Student: The target is a DUF6841 domain-containing protein from Curtobacterium, with this sequence: MHDISHTTRPTAELTEWFFDDYLPAWTGAALRDDPAFIGAYWASPLWVGDDHGAATLMPDDNAVRQWAAGTFARLRDSGYARTEVLDRRVVAHTTNGGTVEVLWSRVRHDGTEIERLAVHFTVMRTQAGIRAVAIQALGTDASTL

The starting antibody Fv is: VH: QVQLQESGPGLVKPSETLSLTCTVSGFTHKYYFDHWVRQAPGKGLEWLGVIDSGEVTYYNTPFTSRLTISVDTSKNQFSLKLSSVTAADTAVYYCARNPGSGFDHWGQGTLVTVSS VL: EIVLTQSPDFQSVTPKEKVTITCRASQSVRGSLHWYQQKPDQSPKLLIKHASILLSGIPSRFSGSGSGTDFTLTINSLEAEDAATYYCQQSYSSPQTFGQGTKLEIK

Predicted starting complex, target first:
Amino acid sequence: MHDISHTTRPTAELTEWFFDDYLPAWTGAALRDDPAFIGAYWASPLWVGDDHGAATLMPDDNAVRQWAAGTFARLRDSGYARTEVLDRRVVAHTTNGGTVEVLWSRVRHDGTEIERLAVHFTVMRTQAGIRAVAIQALGTDASTL
Amino acid sequence: QVQLQESGPGLVKPSETLSLTCTVSGFTHKYYFDHWVRQAPGKGLEWLGVIDSGEVTYYNTPFTSRLTISVDTSKNQFSLKLSSVTAADTAVYYCARNPGSGFDHWGQGTLVTVSS
Amino acid sequence: EIVLTQSPDFQSVTPKEKVTITCRASQSVRGSLHWYQQKPDQSPKLLIKHASILLSGIPSRFSGSGSGTDFTLTINSLEAEDAATYYCQQSYSSPQTFGQGTKLEIK
């Protein structure tokens, strides 16, 4: 138990941070259009990437906030209500960080799907707390990672 | 453990309002969708509309002028009112709740007959 | 409105046979397609969501596949209790819609 607890405790902490804290908070911030709130969860600088172009560096808090605001506006225009997690894989690489892979569906207020993404988060404990430092997203029709 | 139960009159006169309530127990998700679906005798399933946990409603196009879906969160209930009913509205009415997509939880259904 | 067309409408089947039911959407629903089983005088029961995710408690003989416009529900060794009507349903675009149903009967 002690050795297993020691080797699995960082994964459990990362899982709880992402799914019990970050994800509900993100949904709340999106619904109330509060992009400044995301700074408690996303670092600056922040690398973001997808299938549509070269990865982009968000160099400071203002750039991160503007990116979040753009995402929130698009999702609100689409009727965003919540995120349904379809699959997940969490690996702690150190006691201070790891990766969260998640497949999720963003769902409208009418229960229909806006988009489905496989998303990879690099997450690290910074001096300010646990933060995402890189985010990559891929549109997909898949139900499993 | 999750249970949904429809309640309301089984007989409604033409031109009057069909009114049903669904009572939910054992559901623990913070975010969810409450749906009404009906099935005319011998026919398939027809989605009527939805109200989400934020009380936003969407109705299937033929019902937008006649349908009201509402919620009473203090009683963990949601309701259907369908006005100006005709014999074509005779059906088994189901309530359903899901936390995301696909209807995970259904009531047992209640037959509502529209007849003079 | 997205129309879902199931095939066949009806099939008489022998136990232990493999059964395949198809659902074709009039336009892409991506992965937002779900399958239900409905026995006489019962409410529908969700079997598979998002084309291929088998719900807890559903026998492993049930499986689903497909994306876009063409989807398949497979029962790999039919049991007598599987006699029912099966519906597909999409949640990609409002209004949410169901297929017309496929009735399976035991020979």

Tutor: Every structure and binding outcome here is computed, and none has been checked by experiment.

Student: Numbering sequentially along the heavy chain (HC) and light chain (LC), does the HC F33L mutant lose predicted affinity for the target?

Tutor: Yes, a great deal of predicted affinity is lost. HC Phe33, in CDR-H1, rests against target Ala81, Arg82, Val107, His109 and Gly111. The mutant has no reliable modelled placement, so I can only infer that leucine cannot cover this patch as the broad ring does. The start remains the incumbent, our best design so far.

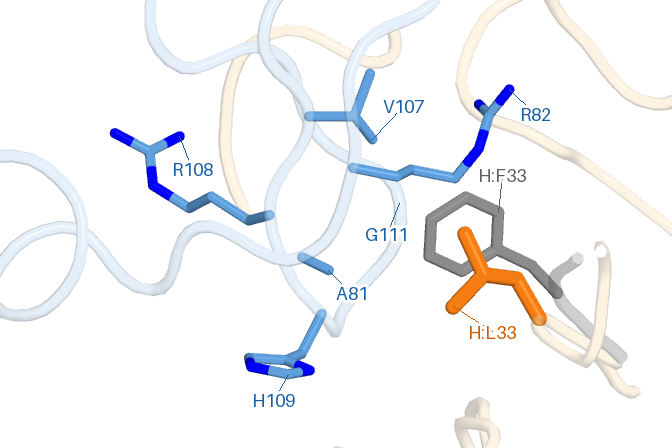
HC F33L is shown near target Ala81, Arg82, Val107 and His109, with the old side chain gray, the new one orange and target residues blue. The close-ups each come from a single predicted structure, whose polar contacts are dashed; the description keeps to bonds found in a majority of the models.

Student: True or false: with LC G31Y, the antibody is no longer expected to bind as well as the incumbent.

Tutor: True, it is expected to bind far less well. LC Gly31, in CDR-L1, only grazes target Arg116 and Asp141. Glycine has no side chain, and there may be no room for a ring, though the mutant's position is too uncertain to show that.

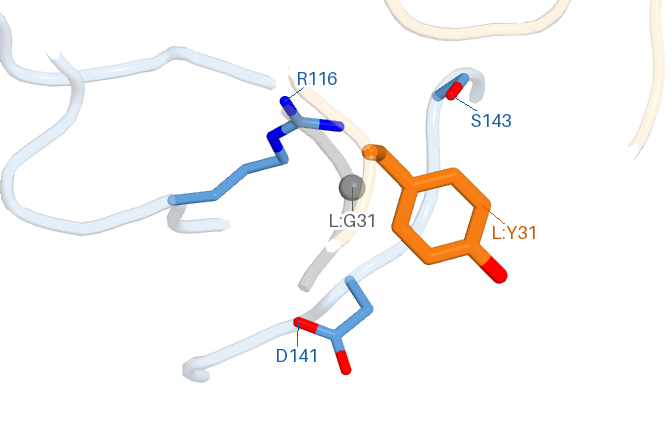
LC G31Y is shown with target Arg116, Asp141 and Ser143.

Student: Would modelled binding be better or worse after HC Y31D/LC S91I?

Tutor: Far worse, the predictions say. HC Tyr31 in CDR-H1 lies against target Thr27 and Arg82, while LC Ser91 in CDR-L3 hydrogen-bonds to target Glu113, backbone to backbone. No trustworthy complex emerges for the mutant. Losing the ring or adding a branched side chain could each hurt, and the pair doesn't separate them.

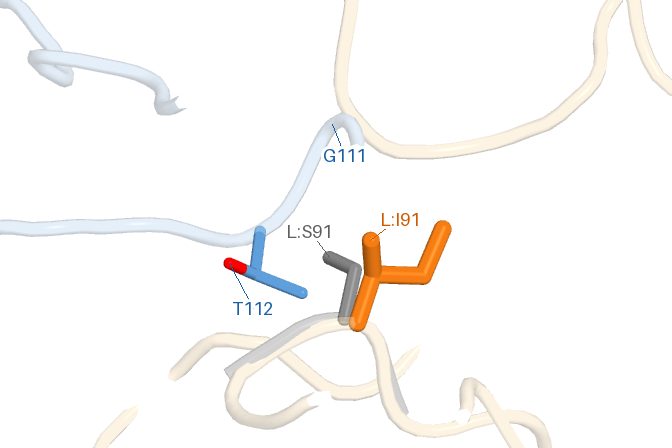
LC S91I is shown with target Gly111 and Thr112.

Student: Assume HC Y31L is introduced. Is binding predicted to drop?

Tutor: No, it is predicted to stay about level. Leucine gives up tyrosine's contact with target Thr27, but still leans on target Arg82 and adds a backbone hydrogen bond to it. The ring therefore seems dispensable here, though without a gain the incumbent keeps it.

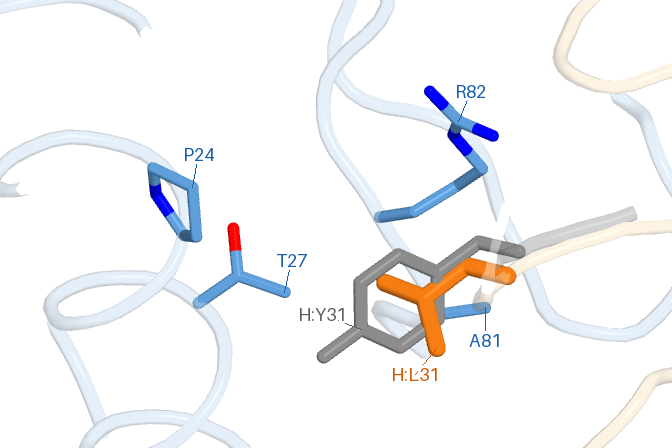
HC Y31L is shown with target Pro24, Thr27, Ala81 and Arg82.

Student: Give me a call on LC Y92K: keep, cut, or indifferent?

Tutor: Keep; predicted binding improves, and this becomes the incumbent. At this CDR-L3 position, tyrosine and lysine alike only brush target Arg108, Thr112 and Glu113. Elsewhere, LC Gly31 gains a backbone hydrogen bond to target Arg116, and LC Arg30 loses its salt bridge with target Asp141. Positive charge near target Glu113 may help, but the contacts offer no clear explanation.

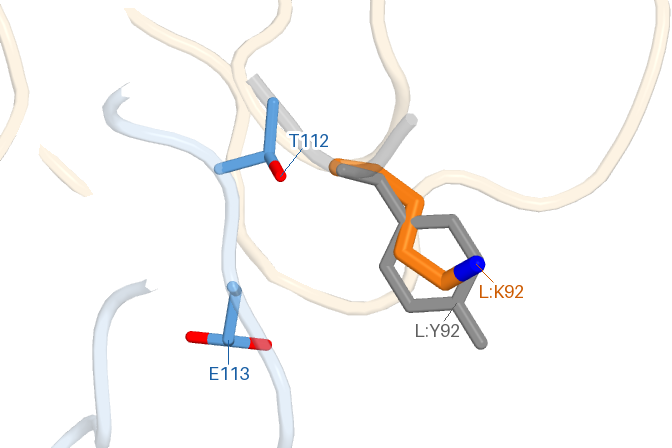
LC Y92K is shown with target Thr112 and Glu113.

Student: Can you tell me whether LC G31Q improves or worsens predicted binding?

Tutor: It worsens the prediction sharply. The backbone hydrogen bond from LC Gly31 to target Arg116 goes. Glutamine instead packs against target Arg116 and Asp141 and hydrogen-bonds to the latter's backbone and to target Ser143. LC Arg30 trades packing for a salt bridge at target Asp141, and HC Tyr58 loses touch with target His109. Since tyrosine also fares badly at LC position 31, I suspect the loop needs glycine's smallness or flexibility.

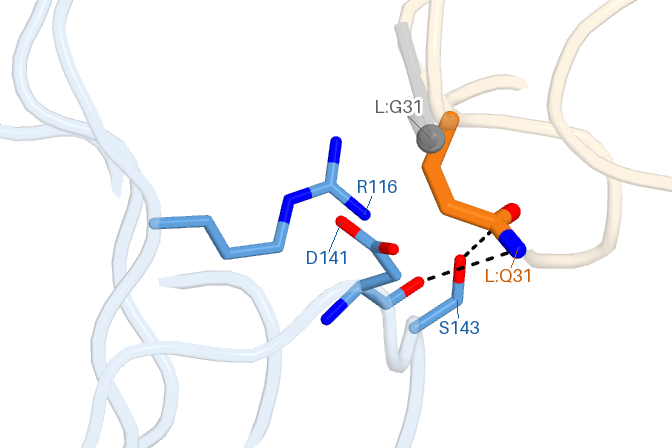
LC G31Q is shown with target Arg116, Asp141 and Ser143.

Student: Does the HC S101P mutant lose computed affinity?

Tutor: Yes, the computed loss is large. HC Ser101, in CDR-H3, hydrogen-bonds through backbone and side chain to Glu84 on a target strand. Proline has neither a backbone NH nor a hydroxyl to donate, and rests on target Val107 instead. LC Ser94 gains a hydrogen bond to target Asp110 and LC Gln96 meets target Thr112, but these apparently cannot compensate.

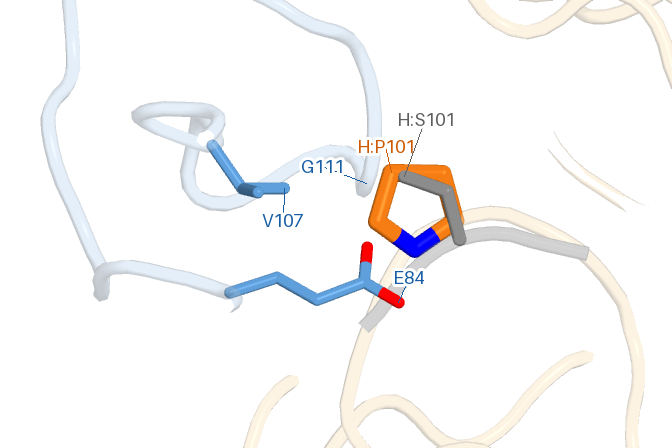
HC S101P is shown with target Glu84, Val107 and Gly111.

Student: True or false: with HC G54L/V56I, predicted binding falls below the incumbent's.

Tutor: False; it is predicted to bind better, and both CDR-H2 mutations join the incumbent. HC Gly54 has no lasting target contact, whereas leucine reaches Leu31 on a target helix. HC Ile56 sits against target His109, as valine does. The new hydrophobic contact is a plausible cause, but neither mutation appears alone, so the credit belongs to the pair.

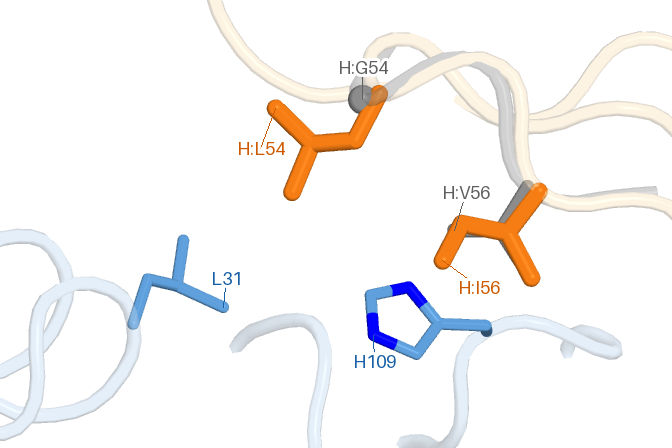
HC G54L/V56I is shown with target Leu31 and His109.

Student: Would you expect better or worse binding after HC Y58F?

Tutor: Neither; it is expected to be similar. Either ring at this CDR-H2 position lies against target His109 and Asp110, which suggests that the ring does the work and the hydroxyl adds little. The incumbent retains tyrosine.

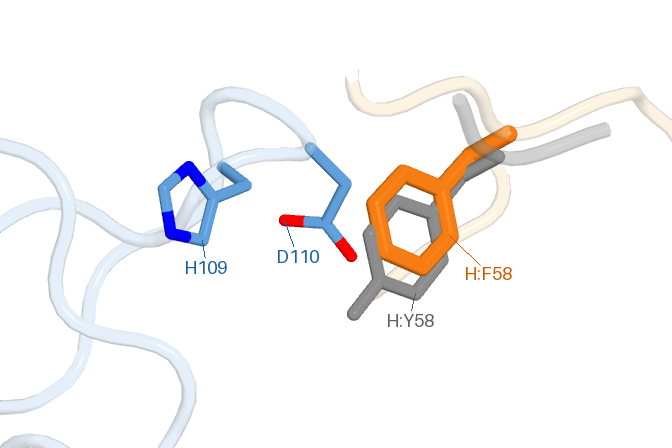
HC Y58F is shown with target His109 and Asp110.

Student: Suppose HC F33S is introduced. Is binding predicted to drop?

Tutor: Yes, it is predicted to drop. Phenylalanine's spread across target Ala81, Arg82, Val107, His109 and Gly111 shrinks to faint contact with Arg82 and His109. LC Gly31 gains a hydrogen bond between its backbone and that of target Asp141. With leucine also losing, the likely lesson is that HC position 33 needs a large, flat side chain.

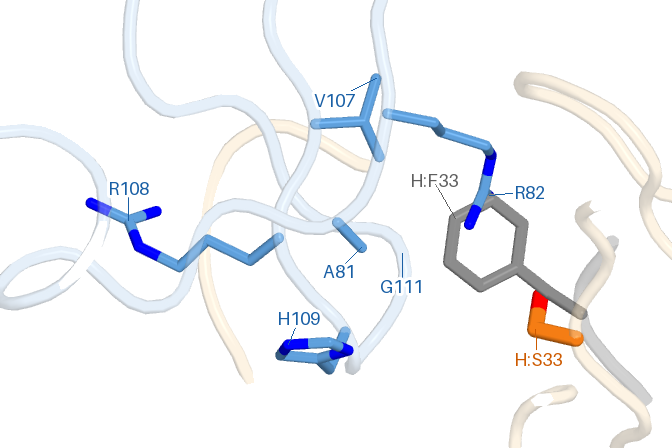
HC F33S is shown with target Ala81, Arg82, Val107 and His109.

Student: What is your call on LC R30K: keep, cut, or indifferent?

Tutor: Indifferent; modelled binding is about flat, so arginine stays. In the incumbent, LC Arg30 of CDR-L1 forms a salt bridge with target Glu113, hydrogen-bonds to the backbone of target Ile114 and touches target Asp141. Lysine keeps only the last contact, while LC Lys92 gains a hydrogen bond to the target Glu113 backbone, perhaps offsetting the loss.

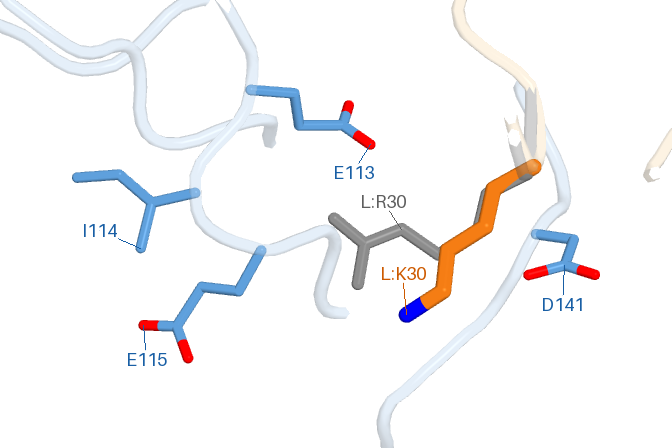
LC R30K is shown with target Glu113, Ile114, Glu115 and Asp141.

Student: Can you tell me whether HC S101D improves or worsens modelled binding?

Tutor: It worsens modelled binding greatly. Serine's hydrogen bonds to target Glu84 give way to a negative charge beside that glutamate, and the two probably repel. LC His50 also loses its hold on target Glu84, and LC Ser32 its hydrogen bond to target Arg116. New contacts, including HC Pro99 against target Glu84 and HC Phe33 against target Arg108, don't rescue it.

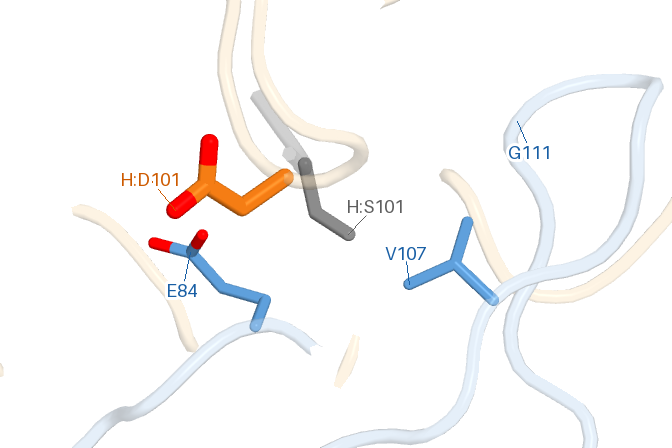
HC S101D is shown with target Glu84, Val107 and Gly111.

Student: Does the HC D52S mutant lose predicted affinity?

Tutor: Yes, predicted affinity falls steeply. The local contacts don't explain it, since serine, like aspartate at this CDR-H2 position, touches and hydrogen-bonds to target His109. Elsewhere, gains such as HC Leu54 meeting that histidine come with losses between LC Ser32 and target Arg116, and LC His50 and target Glu84. A carboxylate may suit histidine better than a hydroxyl, but that is conjecture.

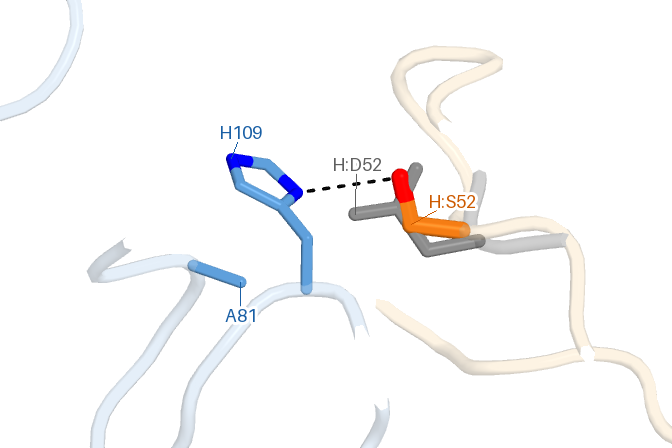
HC D52S is shown with target Ala81 and His109.

Student: True or false: with HC S101F, the antibody is predicted to bind less well than the incumbent.

Tutor: True, and the predicted gap is wide. Phenylalanine keeps the backbone hydrogen bond to target Glu84 and presses against target Glu84, Ser105, Val107, Gly111, Thr112 and Glu113. However, serine's side-chain hydrogen bond is gone. Covering carboxylates with a nonpolar ring, without giving them a donor, probably costs more than the packing returns.

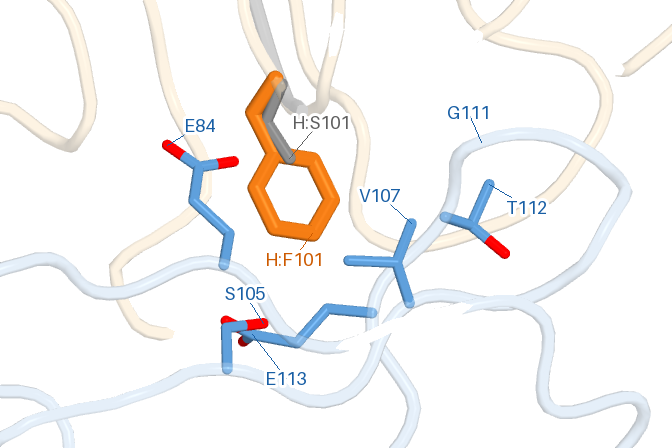
HC S101F is shown with target Glu84, Ser105, Val107 and Glu113.

Student: Would computed binding be better or worse after LC S32M?

Tutor: Much worse, as computed. LC Ser32, in CDR-L1, hydrogen-bonds to target Glu113 and Arg116, whereas methionine merely lies against the glutamate. A hydroxyl can both donate and accept, which seems to suit these oppositely charged neighbours better than a long nonpolar chain.

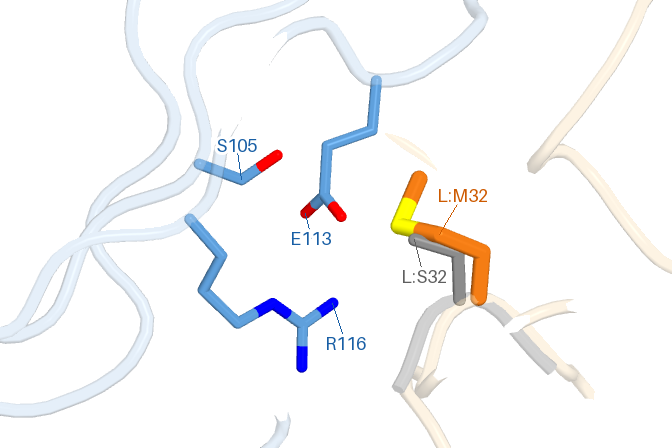
LC S32M is shown with target Ser105, Glu113 and Arg116.

Student: Assume HC D52G/S101F is introduced. Is binding predicted to drop?

Tutor: Yes, it is predicted to drop a long way. The mutations remove the side chains that hydrogen-bond to target His109 and Glu84, respectively, and the mutant cannot be placed with any certainty. HC S101F alone already fares very badly, so this says little about the glycine itself.

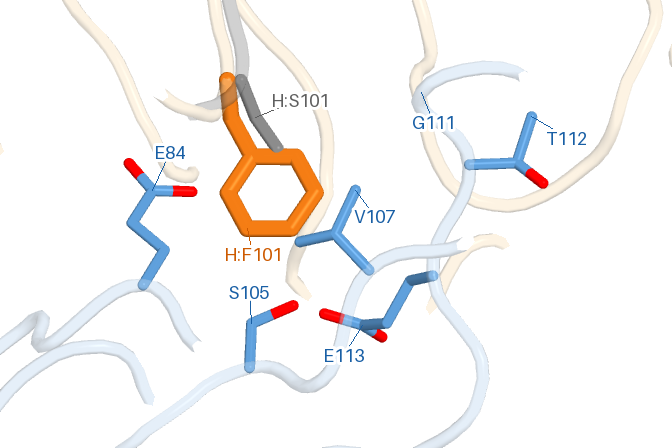
HC S101F is shown with target Glu84, Ser105, Val107 and Glu113, with the mutant laid onto the earlier design's pose.

Student: Give me a call on HC S101Q: keep, cut, or indifferent?

Tutor: Keep; predicted binding improves, making this the incumbent. Glutamine preserves serine's backbone and side-chain hydrogen bonds to target Glu84, adds a hydrogen bond to target Ser105 and rests against target Val107. Its neutral amide apparently supplies the side-chain donor that proline, aspartate and phenylalanine lack, with more reach than serine.

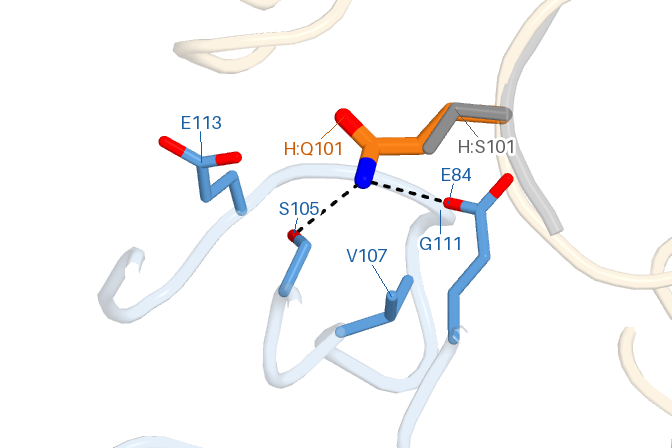
HC S101Q is shown with target Glu84, Ser105, Val107 and Glu113.

Student: Which design comes out best overall?

Tutor: The one carrying HC G54L/V56I/S101Q and LC Y92K. It is predicted to bind far better than the start, with a confidently modelled interface. Its sequence is: VH: QVQLQESGPGLVKPSETLSLTCTVSGFTHKYYFDHWVRQAPGKGLEWLGVIDSLEITYYNTPFTSRLTISVDTSKNQFSLKLSSVTAADTAVYYCARNPGQGFDHWGQGTLVTVSS VL: EIVLTQSPDFQSVTPKEKVTITCRASQSVRGSLHWYQQKPDQSPKLLIKHASILLSGIPSRFSGSGSGTDFTLTINSLEAEDAATYYCQQSKSSPQTFGQGTKLEIK

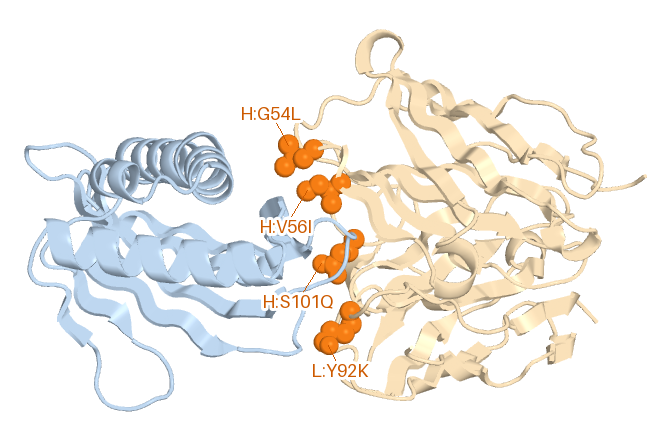
The whole final complex is shown with the target pale blue, the binder pale orange and the side chains that differ from the start as orange spheres.

Student: So what does this target want from a binder?

Tutor: Around target His109, the predictions favor a broad aromatic ring at HC position 33 and aspartate at HC 52, with either tyrosine or phenylalanine at HC 58. They also favor leucine and isoleucine together at HC 54 and 56, extending the hydrophobic contact to target Leu31.

Along the target's charged strand residues, they favor neutral hydrogen-bonding side chains: glutamine, ahead of serine, at HC 101 for target Glu84, and serine at LC 32 for target Glu113 and Arg116. Glycine is preferred at LC 31, and lysine over tyrosine at LC 92. There is some latitude at HC 31, which accepts leucine, and LC 30, which accepts lysine.

The predictions argue against shrinking HC Phe33 or Asp52, enlarging LC Gly31, making LC Ser32 long and nonpolar, or facing target Glu84 with an acid, a proline or a nonpolar ring. Extra contact seems to pay best when the existing hydrogen bonds survive it.